Interviewer: The target is a DNA-binding response regulator of the OmpR family from Comamonas sp. BIGb0124.

Target sequence: MRIAAIDQDNQTLITVKNALEAGGHTCHPYTDGMDFIRDLRYETFDLLVIDWHAASGKDLIKWVRNGPTPSIPILLLAHPREEEDALGSLACSGVDDFMRLPVRAGELAARVQALLRRTYMSPAAVYTWGDYVFKPKLHAVSINGERVHLTQKEFELALLFFRNMGRLMSRKYLMESVWTLTHPPEVELLSRSLDTHVSRIRCVLNLRPSNGYRLVAVYGQGYRLESLADEMQAA

Starting minibinder: SHEYPGLLHYLKFGHFMLKKRIAAAKSPEQLLALYRRFKAMEKEVEESAKLLPPKELAAMEAHEKIIFADIRAALKKAAQ

Predicted structure:
């Protein structure tokens, strides 16, 4: 999962980043909320960890909730002396959970995992969208009962699009999720490979309007799979 | 078909935050840093902004003009 952490205190950010990465997530730290706002124009995240005082915390939460991903889970960090103001923010601005500073790594990891589990589709042995059946353990997909040949990366990318139907996923999000790449030179070098894989799965899986789907390139941003029939159920 | 769901929204939020920081700035150095940040934001979206609907593009350009005017006015005041 891609997680953004916003806090003016660099030591808190280091603690948060280490704890979340130990749990298998990618953490993007921001000491200045303006840099985070800049990246939100193009990037997608699965969860936000926001210090109460970071980047005018009330404004940040309000704008995120009025933005294109209003349901993104937010974990608020606050000192005990700030708890009453933070709880007021929970009532008014819709944060999903709150945690007292200083960060304890085990508590942070547990609260983040609970928020992610509550918000996003759980792992399943079989996923079904219309005629498409995905079996993740076998890296197998079939259309109308007929197995389709995909490489392991093509399968992972296709499943990621189906599980995130209608969601714009940035190029960096897709590369980090499927290729597990976090270093900028490798991400940039392999970025053109993403386009080839997307083109391949669009063709092989017939992700076209005539078949009820559209796999859309958003210039300079990323990709989105759309269901024209609004079918998004897992089996 | 193409959609930039976060681009215009977070451009507006960035402009809102820049206006707050310009109003709170206490030195020409702070104002110059904010100007550089504003110009970097403008340049970063230059190509993708061309894909916005004409009404949204005009709204974005109007906000940018206001921010630029606010910075210029603040710099003139600081020079006095």

Designer: Every structure and outcome here is a computed prediction, not a laboratory measurement.

Interviewer: What happens with Arg21Met in the binder's first helix and Arg37Asn in its second?

Designer: The design ranks far worse, with no reliable placement on the target. Both arginines form salt bridges with the target's Asp32, and Arg37 also pairs with Asp35 and touches Met34. Neutral replacements probably leave that acidic patch unpartnered, though their effects can't be separated.

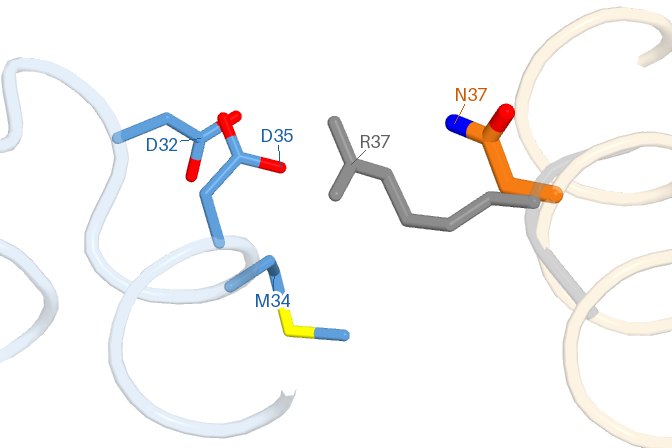
Arg37Asn overlaid on the earlier pose, with the old side chain gray, the new one orange and the target's Asp32, Met34 and Asp35 blue. Each close-up shows one of several predicted models, with close polar atoms joined by dashes; the text goes by what most predictions agree on, which may be fewer bonds.

Interviewer: And Met17Asn, in the first helix?

Designer: It is predicted to bind more weakly, and its pose is uncertain. Met17 rests against the target's Met34 and Ser56, where short, polar asparagine is probably a poor substitute.

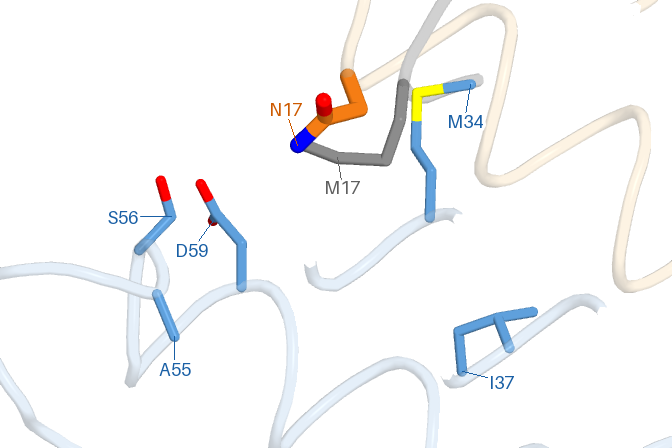
Met17Asn near the target's Met34, Ser56 and Asp59.

Interviewer: What about Gly6Arg, earlier in that helix?

Designer: That is expected to enhance affinity, and the design becomes the reference. Glycine only grazes the target's Arg41. Arginine lies against Arg41 and Pro68 and hydrogen-bonds to the Leu40 backbone, so its reach probably helps.

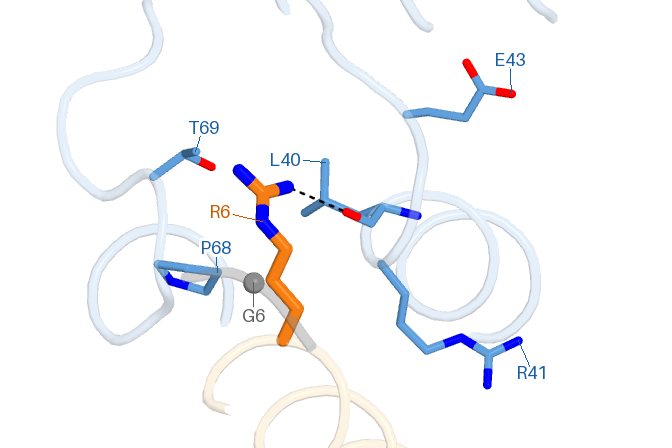
Gly6Arg beside the target's Leu40, Arg41 and Pro68.

Interviewer: How does Ile66Thr fare, in the third helix?

Designer: It ranks about the same and isn't kept. Neither side chain has a lasting target contact. A salt bridge appears between the binder's Glu3 and the target's Arg224, without evident benefit.

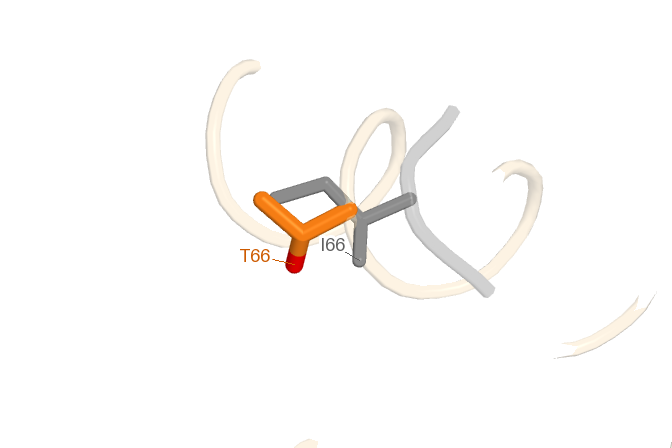
Ile66Thr, with no target residue close enough to draw.

Interviewer: And Leu57Gln with Glu64Met, also in that helix?

Designer: This design is predicted to bind more tightly, so both changes join the reference. Neither position steadily touches the target, before or after. The binder's Ser48 gains a hydrogen bond to the target's Arg41, while Arg6 loses its bond to Leu40. The contacts don't clearly explain the gain.

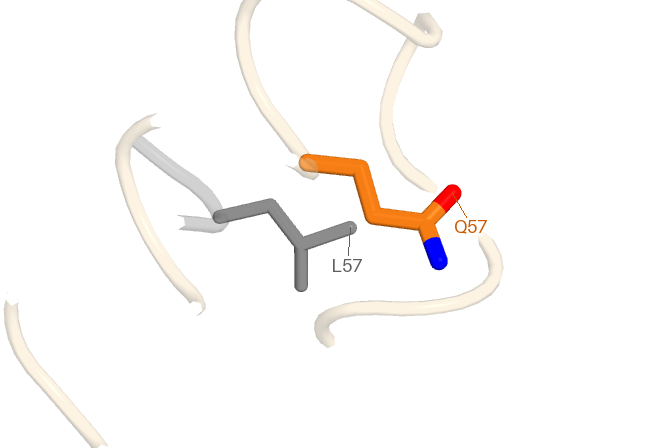
Leu57Gln, with the old binder overlaid on the new pose and no target residue close enough to draw.

Interviewer: Back in the first helix, what does Phe16Leu do?

Designer: Predicted affinity is essentially unchanged, so Phe16 stays. Both side chains sit against the target's Asp59 and Trp63, suggesting that an aromatic ring is optional here.

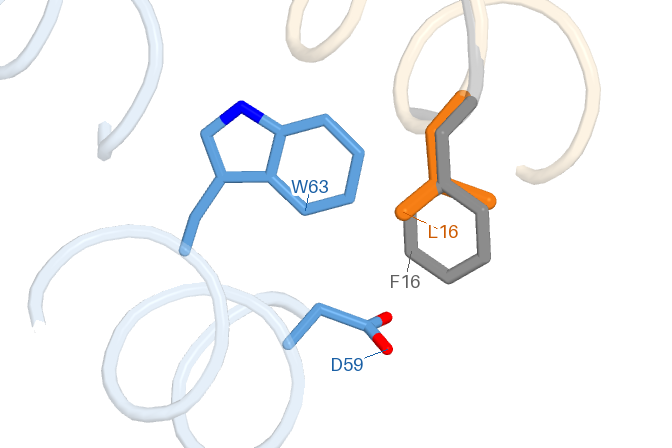
Phe16Leu beside the target's Asp59 and Trp63.

Interviewer: And Phe13Arg, one turn away?

Designer: It is expected to reduce affinity sharply, and no dependable pose emerges. Phe13 nestles among the target's Gly33, Met34, Ile37, Leu60 and Trp63. That hydrophobic surface probably favors a broad ring over a flexible, charged chain.

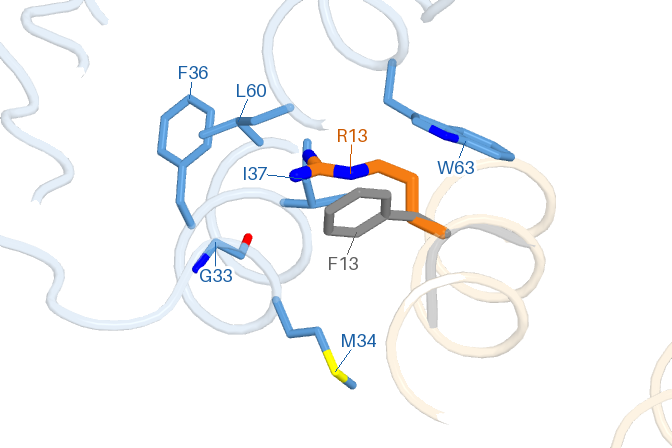
Phe13Arg overlaid on the earlier pose, near the target's Met34, Ile37, Leu60 and Trp63.

Interviewer: What about His2Arg, at the binder's N-terminus?

Designer: The ranking holds level, and so the reference stands. Both residues touch the target's Arg224. Arginine adds a hydrogen bond to the Gly166 backbone but brings positive charge near Arg224, and those effects may cancel.

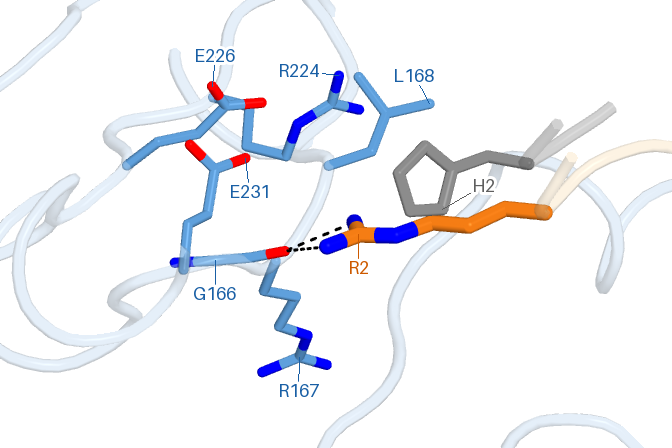
His2Arg near the target's Gly166 and Arg224.

Interviewer: How does position 17 respond to Met17Tyr?

Designer: The design ranks worse. Tyrosine keeps methionine's contact with the target's Met34 and hydrogen-bonds to Asp32, but the binder's Arg21 loses its salt bridge to that aspartate. This may be a poor trade.

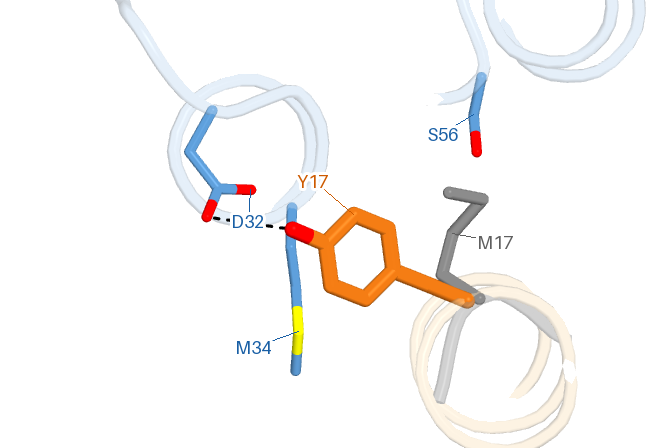
Met17Tyr beside the target's Asp32, Met34 and Ser56.

Interviewer: And Arg21Lys with Glu44Gln, in the second helix?

Designer: Predicted binding is much weaker. Lysine keeps the charge but scarcely reaches the target's Asp32. Glutamine loses Glu44's salt bridge to the target's Arg41 and only brushes Arg38, against which glutamate rested. Either loss, or both, could be responsible.

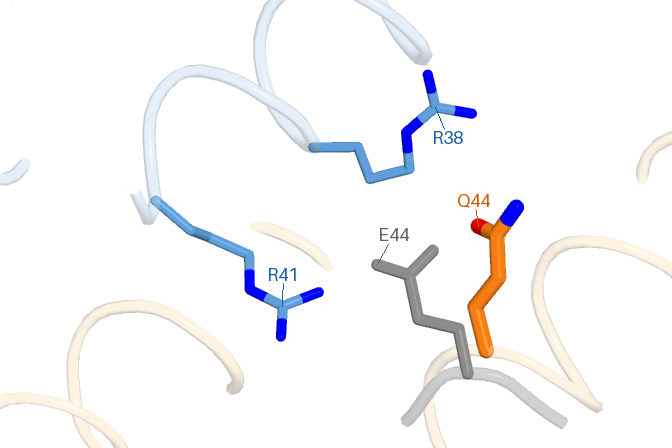
Glu44Gln beside the target's Arg38 and Arg41.

Interviewer: What comes of Leu18Ile, in the first helix, with Arg37Tyr?

Designer: The pair ranks far worse. Isoleucine touches the target's Met34 as leucine does. Tyrosine also meets Met34 and hydrogen-bonds to its backbone, but the salt bridges to Asp32 and Asp35 vanish, and the binder's Phe13 leaves Leu60. Lost charge pairing is plausible as a cause, though neither change is isolated.

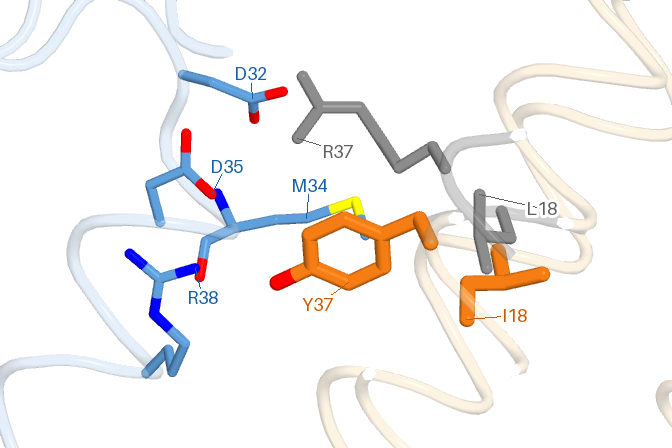
Arg37Tyr and Leu18Ile near the target's Asp32, Met34 and Asp35.

Interviewer: And Arg21Tyr with Arg37Leu?

Designer: Together they are expected to reduce affinity greatly, leaving the binder's placement in doubt. Neither replacement can form a salt bridge with the target's Asp32 or Asp35, and hydrophobic bulk apparently doesn't compensate.

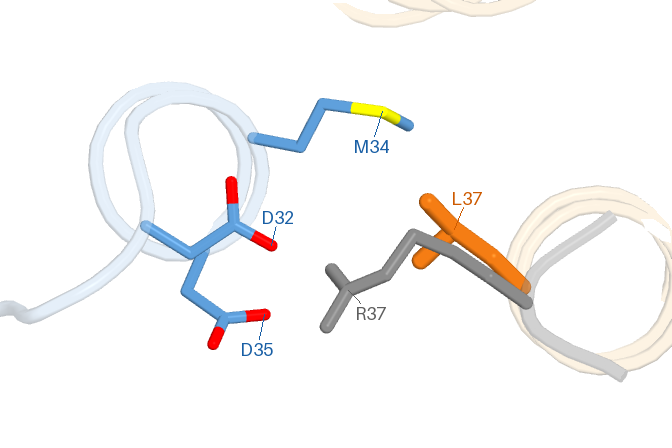
Arg37Leu beside the target's Asp32, Met34 and Asp35.

Interviewer: What about Tyr10Gln, in the first helix, with Arg37His?

Designer: This design is predicted to bind far more weakly and has no trustworthy pose. Tyr10 covers the target's Ile37, Arg38 and Arg41, and glutamine lacks its flat ring. Histidine, short and mostly neutral, is unlikely to replace Arg37's salt bridges. Either change could matter.

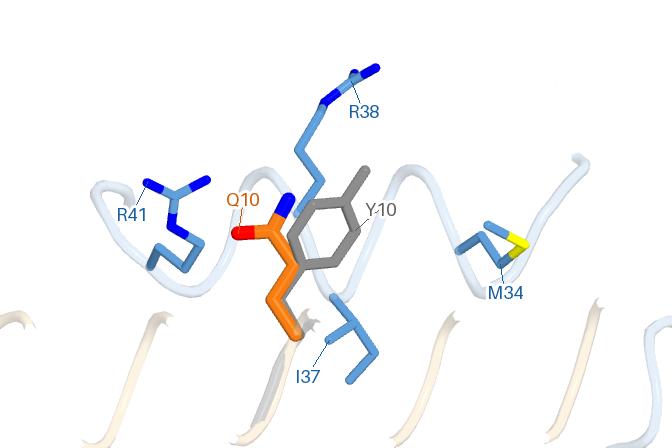
Tyr10Gln overlaid on the earlier pose, near the target's Ile37, Arg38 and Arg41.

Interviewer: And His9Arg with Leu18Phe, both in the first helix?

Designer: It ranks worse than the reference. Arginine keeps His9's hydrogen bond to the target's Trp63 backbone but loses the close fit against Ile37, Trp63, Gly67 and Pro68. Phenylalanine retains Leu18's contact with Met34. The binder's Arg6 and Phe13 also shed contacts, suggesting a looser helix, through either change or both.

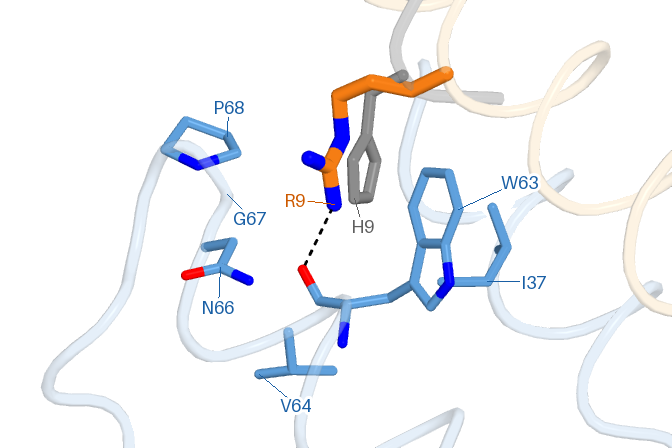
His9Arg near the target's Ile37, Trp63, Gly67 and Pro68.

Interviewer: How do Arg6Asp and Phe13Met fare together?

Designer: Expected affinity drops steeply, and the pose is unresolved. Aspartate may be too short for Arg6's contacts with the target's Arg41 and Pro68. Methionine is hydrophobic but lacks the ring that spans Ile37, Leu60 and Trp63. Their shares can't be separated.

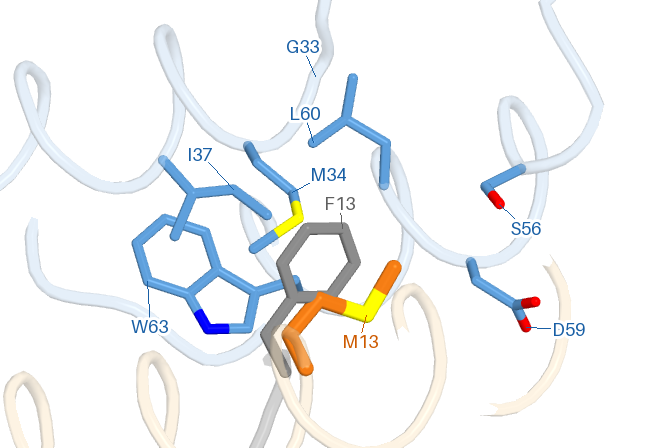
Phe13Met among the target's Met34, Ile37, Leu60 and Trp63.

Interviewer: And Leu7Phe, in the first helix, with Ile66Thr?

Designer: The design is predicted to bind more tightly and becomes the reference. Leucine hardly meets the target's Arg41, whereas phenylalanine lies against Arg41 and Tyr42. Thr66 has no lasting contact. The binder's Leu51 now touches Tyr42, Glu44 gains a backbone hydrogen bond with Arg41, and Glu3 pairs with Arg224, although Arg37 loses Asp32. Since Ile66Thr alone was neutral on an earlier reference, the new ring is the likelier contributor.

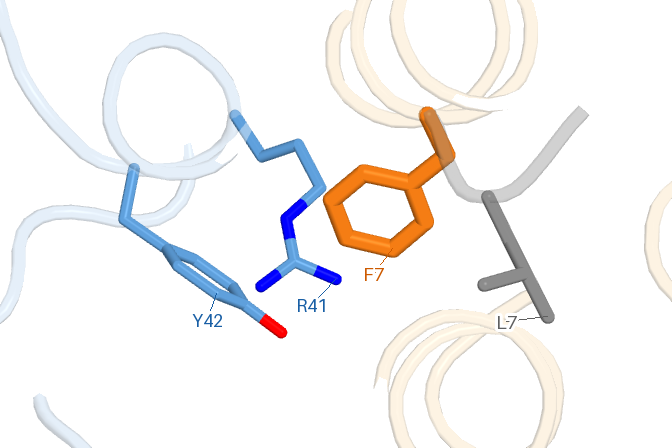
Leu7Phe beside the target's Arg41 and Tyr42.

Interviewer: Which design is best overall?

Designer: That last one, carrying Gly6Arg, Leu7Phe, Leu57Gln, Glu64Met and Ile66Thr. It ranks far better than the start, and its interface is confidently predicted.

Final sequence: SHEYPRFLHYLKFGHFMLKKRIAAAKSPEQLLALYRRFKAMEKEVEESAKLLPPKEQAAMEAHMKTIFADIRAALKKAAQ

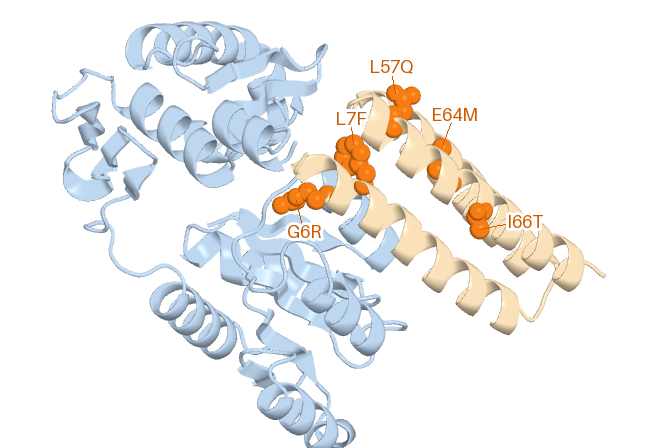
The final complex, with the target pale blue, the binder pale orange and the changed side chains as orange spheres.

Interviewer: So what does this target want from a binder?

Designer: The predictions favor a first helix with Phe13 on the hydrophobic surface around the target's Ile37, Leu60 and Trp63, and methionine at 17 against Met34. Position 16 accepts phenylalanine or leucine. Long Arg6 and aromatic Phe7 extend the interface around the target's Arg41, Tyr42 and Pro68. The binder's His9 and Tyr10 look worth keeping, though they were only altered in paired changes.

With the same caveat, the predictions favor complementary charges: binder arginines at 21 and 37 facing the target's Asp32 and Asp35, and glutamate at 44 near its Arg38 and Arg41. They argue against removing those charges, putting arginine at 13, or placing asparagine or tyrosine at 17. An added hydrogen bond is no assurance of tighter predicted binding, especially if a salt bridge is lost with it.